The target is the PucR C-terminal helix-turn-helix domain-containing protein from Arthrobacter.

Target sequence: MDGRDDIAGILAHDAEQQTDYLVTLRSYLATSGSTSAMAAGLHVHNNTVRYRLACLGKDFCIDLVDPQTRLWLWLRITTMDLAPKATAGLVIH

Starting nanobody, numbered sequentially along the chain: EVQLVESGGGVVQPGGSLRLSCAASGSTLNVVAMAWYRQAPGKQRELVALIALNGRTVSADSVKGRFTISRVNAKDTVYLQMNSLRPEDTALYYCYMMKLTLWERLRYWGQGTLVTVSS

Computed backbone of the complex, before any changes:
């Protein structure tokens, strides 16, 4: 990572363009890169998965085959869910 | 199951300020971002500002330096502080919440609050 928060950029792109890049990235990491598992879980064809992954790598300059990059991205994504906020209105400091 | 309720819109003169609020009710499990969008008559809805759950923010170039999105010690409440308002900021402003499960991006919209900037 070059010091930018690529996750925030992906979130903004998905919000602006109504795309599914962040869920595609999360499922890629969770399935250890299994495109067939992704296709089944996302209810899309394998070719759609491959297309989205290619666009994700190109548009956000992410090297998805690099194990260090995958570990860093996974930590960023999972800690996003664990930020101090509700299950019932915990505050963010 | 999630409902988003905006408030704080109104009529203000150019150069004025408003603060929009959005309160979420229902489960906030898997929330990854909240945001504000706006839609002026005859225009497409556009992202104004987004706050990721980890606190990082992104703003549209047209509002950068004037609008600030924040979350504070409130139960799933997000704010948009709007300063130095211009007539082109006149729009219906929508609260937005994005949740992320393993397989789905879930999106929730409020009904909107009107901001009118006129002299």
């Amino acid at each position: 990572m070059d010091g930018r928060d690529d996750i925030a950029g992906i979130l903004a792109h998905d919000a602006e363009q109504q795309t599914d890049y962040l869920v595609t990235l999360r499922s890629y990491l969770a399935t250890s890169g299994s495109t067939s598992a992704m296709a089944a879980g996302l209810h899309v064809h394998n070719n759609t998965v491959r297309y989205r992954l290619a666009c994700l790598g190109k548009d956000f300059c992410i090297d998805l085959v690099d194990p260090q990059t995958r570990l860093w991205l996974w930590l960023r994504i999972t800690t996003m869910d664990l930020a101090p906020k509700a299950t019932a209105g915990l505050v963010i400091h | 199951e999630v409902q988003l309720v905006e408030s704080g819109g109104g009529v203000v003169q150019p150069g004025g300020s408003l603060r929009l609020s959005c309160a979420a009710s229902g489960s906030t499990l898997n929330v990854v971002a909240m945001a504000w969008y706006r839609q002026a008559p005859g225009k497409q809805r556009e992202l104004v500002a987004l706050i990721a759950l980890n606190g990082r923010t992104v703003s549209a170039d047209s509002v950068k330096g004037r609008f600030t999105i924040s979350r504070v010690n409130a139960k799933d409440t997000v704010y948009l502080q709007m300063n130095s308002l211009r007539p082109e900021d006149t729009a219906l402003y929508y609260c937005y919440m994005m949740k992320l499960t393993l397989w789905e991006r879930l999106r929730y919209w409020g009904q909107g609050t009107l901001v009118t900037v006129s002299s």

Every structure and outcome here reflects a computed view of the interface rather than a laboratory measurement.

Is the candidate with L50I and W103Y predicted to bind more strongly or more weakly than the incumbent, for now the starting design? More weakly. In the incumbent, L50 rests against target L11, and W103 in CDR3 lies against target S27, G41 and L42. The candidate cannot be placed reliably. Reshaping one side chain and shrinking the other may loosen the fit, but their effects cannot be separated.

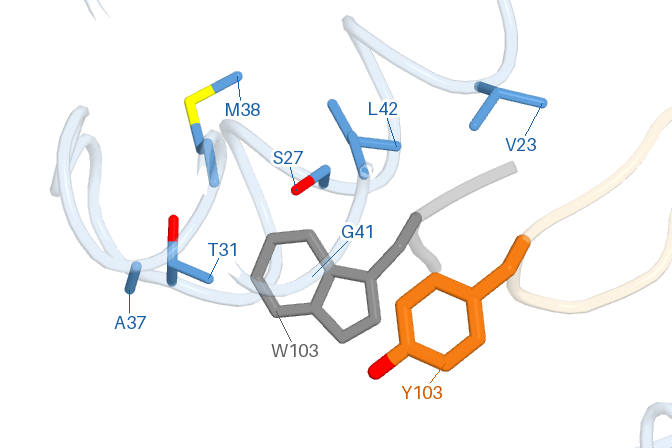
W103Y, with the old side chain gray, the new one orange and target residues including S27, G41 and L42 blue. Only one of the repeated predictions is pictured each time, with dashes for its possible hydrogen bonds; some don't hold up in repeat predictions, and the text doesn't count them.

If the budget covers only candidates expected to improve binding, does L102V qualify? It doesn't; predicted binding goes down. Binder L102 touches S27 on a target helix. The shorter valine may not reach that surface, though there is no dependable pose to check.

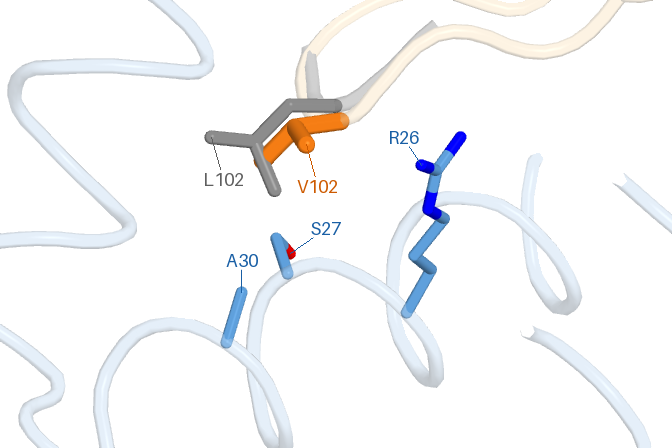
L102V beside target R26, S27 and A30.

Would T101S leave the target bound more firmly than the incumbent does? No, less firmly, according to the prediction. Binder T101 only grazes target V23 and R26, and the serine candidate has no trustworthy placement. These faint contacts do not explain why losing a methyl group matters.

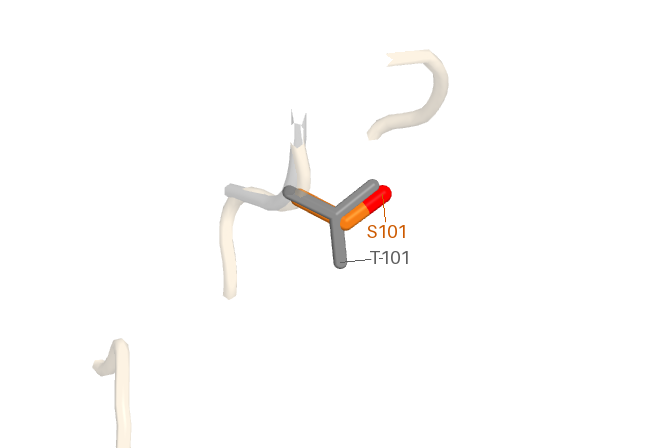
T101S, with no target residue near enough to be drawn.

How would you rate L50P with R107Q? Most likely harmful to predicted binding. Binder L50 contacts target L11, while R107 hydrogen-bonds to target Q18. Proline could distort the strand leading into CDR2, and glutamine removes a positive charge, but the pose is uncertain and neither swap can be singled out.

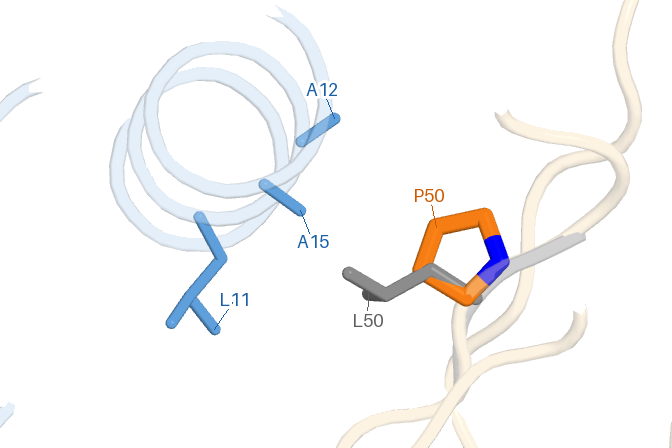
L50P laid onto the earlier design's pose, near target L11, A12 and A15.

Does L102F hurt binding? Yes, it is predicted to. An aromatic ring replaces the leucine touching target S27, and no reliable pose emerges. Since both smaller and larger hydrophobic side chains fall short, resizing a greasy group seems unhelpful at this polar spot.

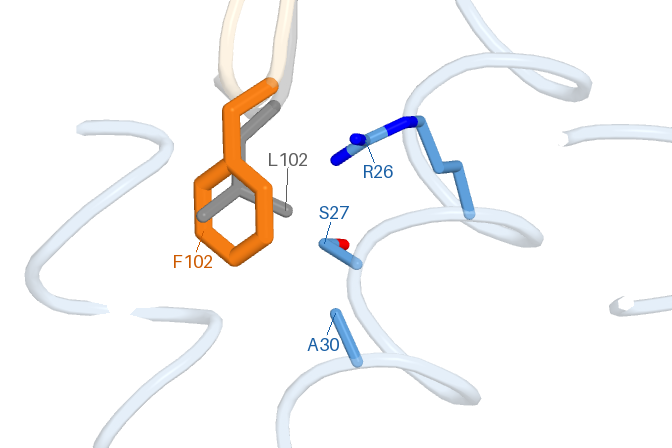
L102F beside target R26, S27 and A30.

Is the candidate with A52F and R105Q a stronger or weaker binder than the incumbent? Far stronger in the prediction, and both swaps carry forward. Binder A52 merely brushes target L11, whereas F52 settles against A8, L11 and L82, plausibly filling a hydrophobic gap.

Binder R105 has a salt bridge to target D20 and hydrogen bonds to the backbone of Q18 and T19. Q105 instead hydrogen-bonds to target D14 and the backbone of L22 and V23, while binder R107 takes over the links to T19 and D20. Binder V58 loses touch with target A12. Either swap, or both, could account for the gain.

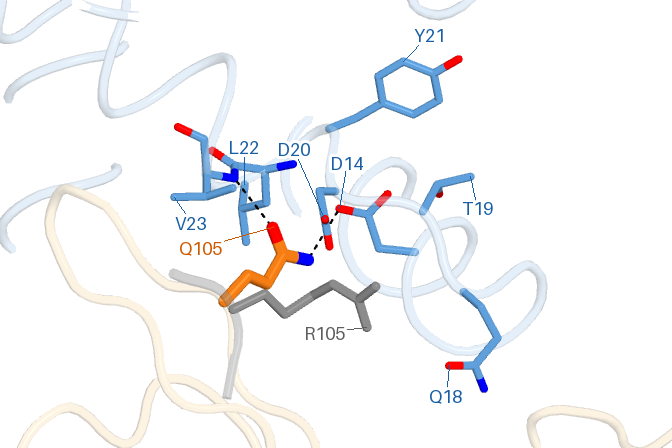
R105Q among target D14, Q18, T19, D20, L22 and V23.

Does F52V with R107Y earn a place in a budget reserved for improvements? It doesn't; predicted binding falls sharply. Valine lacks the ring that spans target A8, L11 and L82, and tyrosine cannot form arginine's salt bridge to target D20. Both are plausible costs, although the candidate's own contacts are unresolved.

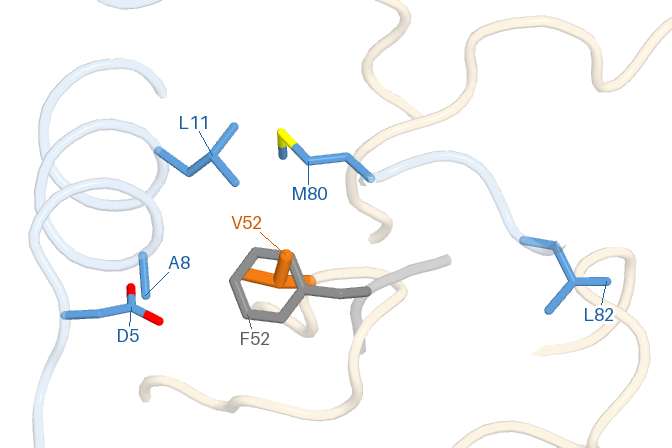
F52V near target A8, L11, M80 and L82.

Do R56G and E104D together hold the target more firmly? Yes, more firmly as modelled, so this candidate becomes the incumbent. Binder R56 gives up its salt bridge to target D5, leaving a glycine that skims A83. Binder residue 104 only grazes target V23 before and after. Some packing against target D14 and A15 also disappears, so the contacts do not explain the gain.

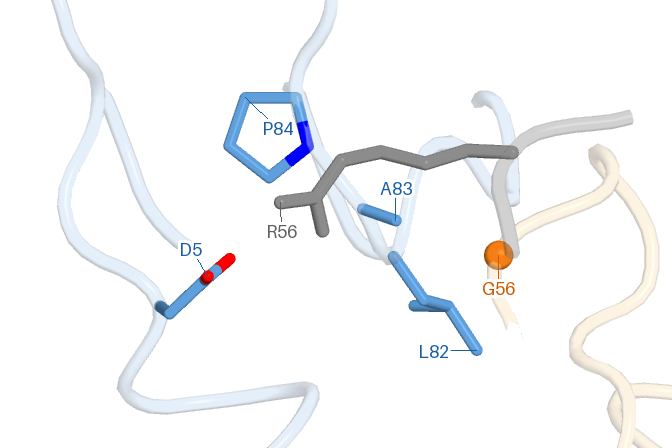
R56G near target D5, L82, A83 and P84.

How do V32A and N54A rate as a pair? Probably harmful, since computed binding weakens. Binder V32 in CDR1 nestles against target L11, M80 and L82, which alanine scarcely reaches. Binder N54 hydrogen-bonds to the backbone of target M80, whereas A54 just brushes A83. Lost hydrophobic packing, the lost polar link or both may be responsible.

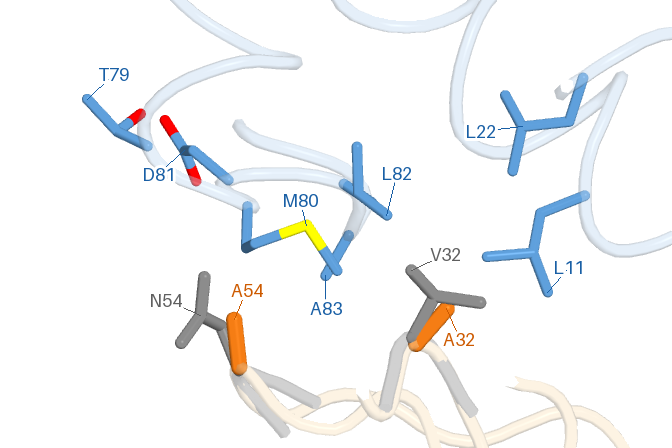
V32A and N54A around target L11, M80, L82 and A83.

Does combining L29S with G56R hurt binding? Yes, in the prediction it does. Binder residue 29 has no lasting target contact in either form. The restored R56 regains its salt bridge to target D5 but also sits near the positively charged target R76. The pose shifts, and binder V32 parts from target L82. Repulsion may offset the salt bridge, though L29S could contribute too.

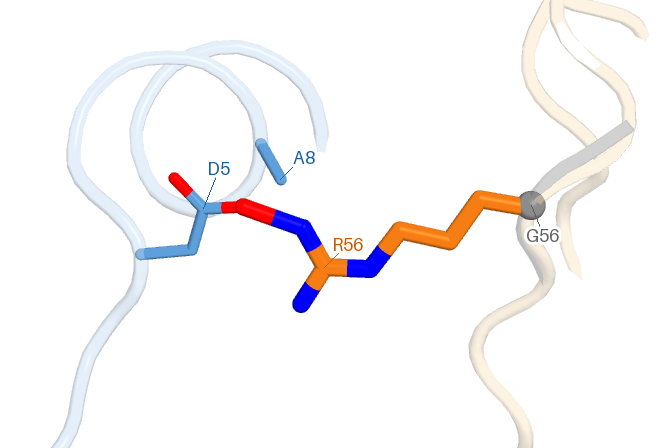
G56R near target D5 and A8, with the old binder laid onto the new pose.

Do F52A and R107Y make a stronger or weaker binder than the incumbent? Much weaker, by prediction, with no credible pose. The swaps remove the ring lying against target A8, L11 and L82, along with the arginine that engages target Q18, T19 and D20. This echoes the earlier pairing of F52V with R107Y and again leaves the blame undivided.

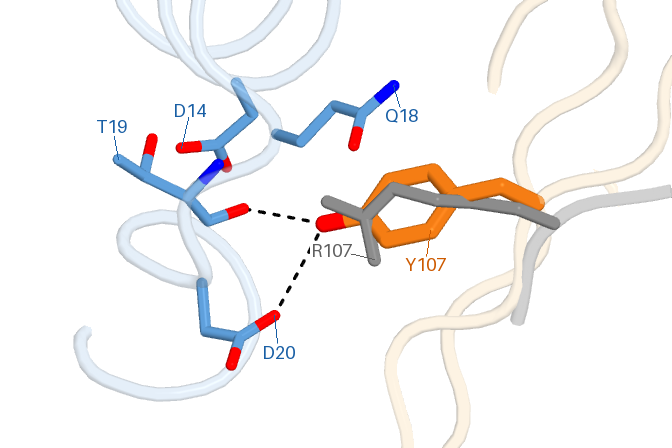
R107Y beside target D14, Q18, T19 and D20.

With funds only for better binders, does L53Y qualify? No; expected binding drops. Leucine and tyrosine both lean on target M80, but nearby CDR1 contacts change. Binder L29 meets target K85, and binder V31 gains packing and a backbone hydrogen bond with target L82, while V32 loses its hold on L82. The bulkier ring may force a less favorable arrangement despite the added contacts.

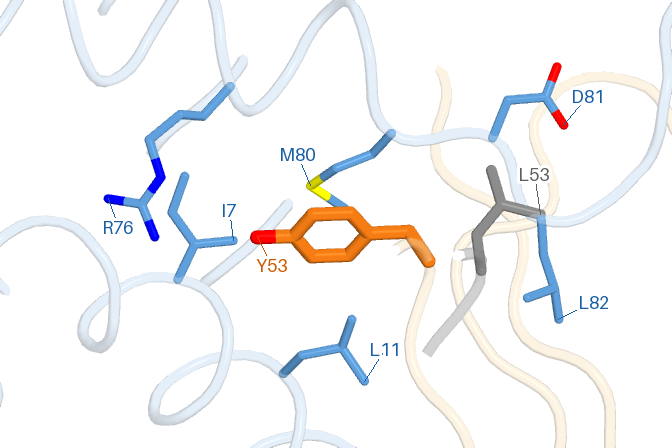
L53Y near target R76, M80 and L82, with the old binder laid onto the new pose.

Is the target held more firmly with F52L and L53V? No, far less firmly in the model. Binder L52 keeps target A8 and L11 but misses L82, while V53 retains leucine's contact with target M80. The pose moves, and binder V32 also loses L82. The smaller pair seems to underfill this patch despite remaining hydrophobic.

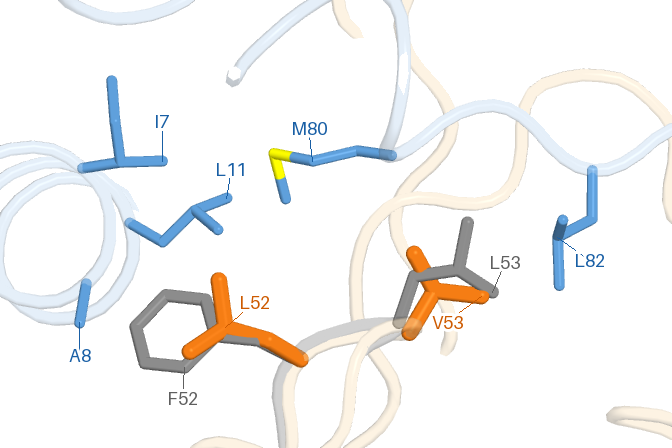
F52L and L53V near target A8, L11, M80 and L82, with the old binder laid onto the new pose.

What rating does L50F deserve? Most likely very harmful to modelled binding. Leucine sits against target L11, but phenylalanine meets A12 instead. Binder V32 loses L11 as well, and binder W103 loses target M38. The ring appears too bulky for this space, disturbing contacts beyond its own.

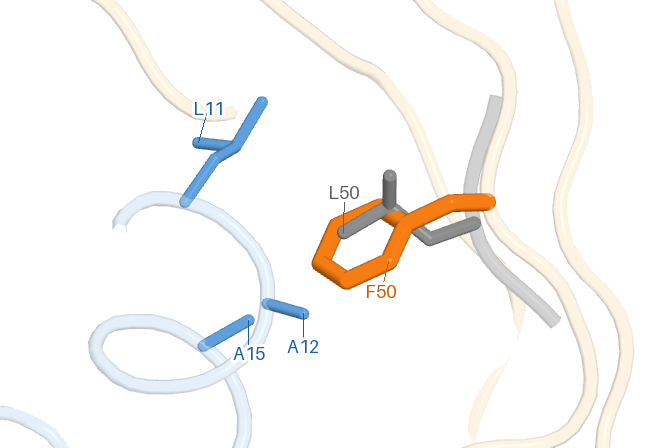
L50F beside target L11, A12 and A15.

Does F52L with D104P hurt binding? Yes, the predicted loss is large, and the candidate cannot be positioned with confidence. Leucine again replaces the ring touching target A8, L11 and L82. Binder D104 hardly meets target V23, but proline could bend CDR3 out of shape, so either swap may matter.

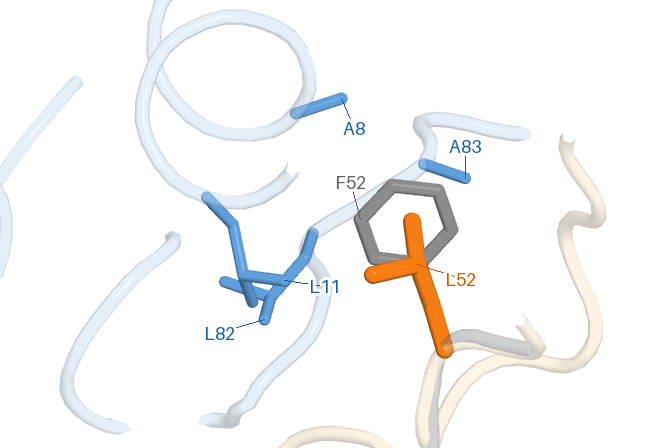
F52L laid onto the earlier design's pose, near target A8, L11, L82 and A83.

Is the L102E candidate stronger or weaker than the incumbent? Stronger, as computed, and the swap is kept. Leucine touches target S27, whereas glutamate lies against R26. A negative side chain plausibly suits that arginine better than leucine, valine or phenylalanine does, although no salt bridge is modelled. The gain comes even though binder W103 loses target M38 and binder Q105 loses its hydrogen bond to the backbone of target L22.

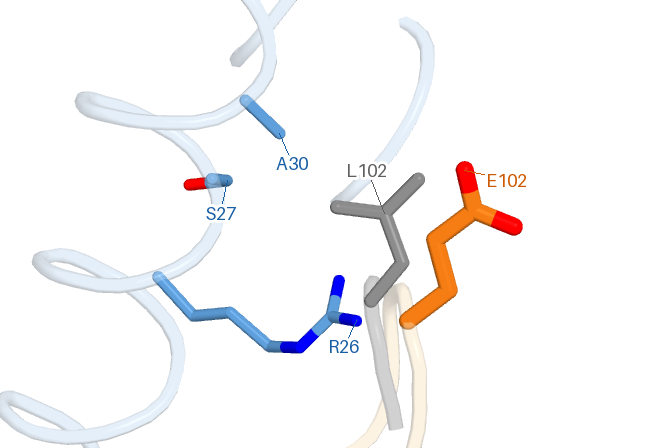
L102E beside target R26, S27 and A30.

Would M98W make the cut if only gains are funded? It wouldn't; predicted binding drops steeply. Methionine fits among target L11, D14 and A15. Tryptophan keeps L11 and A15 and adds a hydrogen bond to the L11 backbone, but loses D14. Although binder Y96 gains target A15, binder A33 loses L11, and binder Y37 loses its hydrogen bonds to target A15 and Q18. The rigid ring probably crowds its neighbors away.

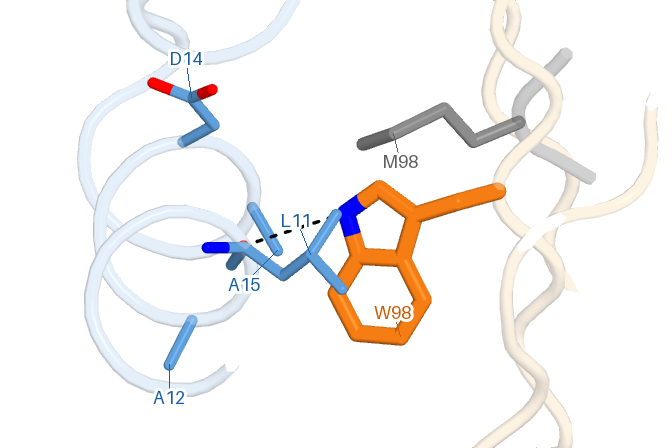
M98W among target L11, A12, D14 and A15.

Do E102L and R107H leave the target more firmly bound? No, much less firmly in the prediction. Binder residue 102 returns from target R26 to S27. H107 only skims target T19, losing arginine's hydrogen bonds to Q18 and T19 and its salt bridge to D20, and binder L47 loses target A15. E102L undoes an earlier gain, but the size of the drop suggests that the shorter, mostly neutral histidine also costs something.

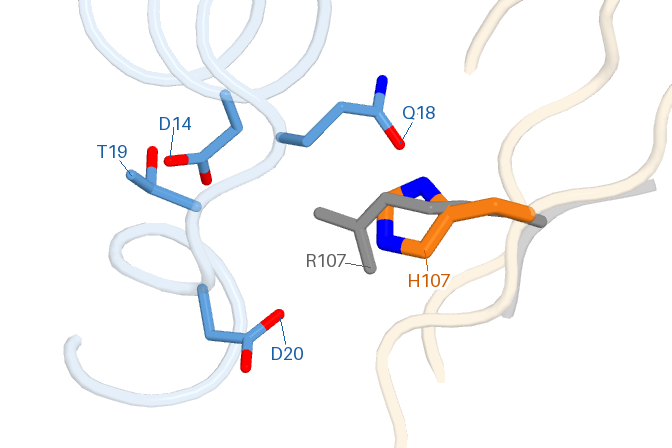
R107H beside target D14, Q18, T19 and D20.

The best design overall carries A52F, R56G, L102E, E104D and R105Q. It is predicted to bind far better than the starting nanobody, with a confidently modelled interface.

Final sequence: EVQLVESGGGVVQPGGSLRLSCAASGSTLNVVAMAWYRQAPGKQRELVALIFLNGGTVSADSVKGRFTISRVNAKDTVYLQMNSLRPEDTALYYCYMMKLTEWDQLRYWGQGTLVTVSS

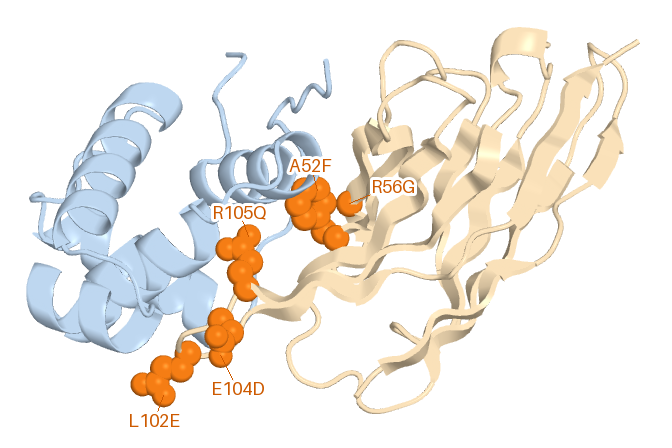
The whole final complex, with the target pale blue, the binder pale orange and side chains that differ from the start as orange spheres.

The predictions favor a closely fitted hydrophobic cluster around target L11, built from binder V32, A33, L50, F52 and M98. Position 52 does best with phenylalanine, which in the final model also reaches target A8, A83, P84 and L90. Every candidate that shrinks it fares far worse, though always alongside another swap. Positions 50 and 98 favor leucine and methionine over larger rings.

At the target's Q18 to D20 loop, the favored arrangement has a long, positive arginine at binder 107, with a neutral glutamine at 105 hydrogen-bonding to nearby target D14 and the V23 backbone. Binder Y37 adds hydrogen bonds to target Q18 and the A15 backbone. Further along, the predictions favor glutamate at binder 102 beside target R26, with binder L100 against target L22, V23 and R26, and binder W103 against target S27, G41 and L42.

The predictions argue against aromatic bulk at binder 50, 53, 98 and 102, and against trimming T101 to serine. Paired swaps also caution against prolines at 50 or 104, alanines at 32 and 54, replacing R107, and arginine at 56, where a salt bridge is no guarantee of better predicted binding.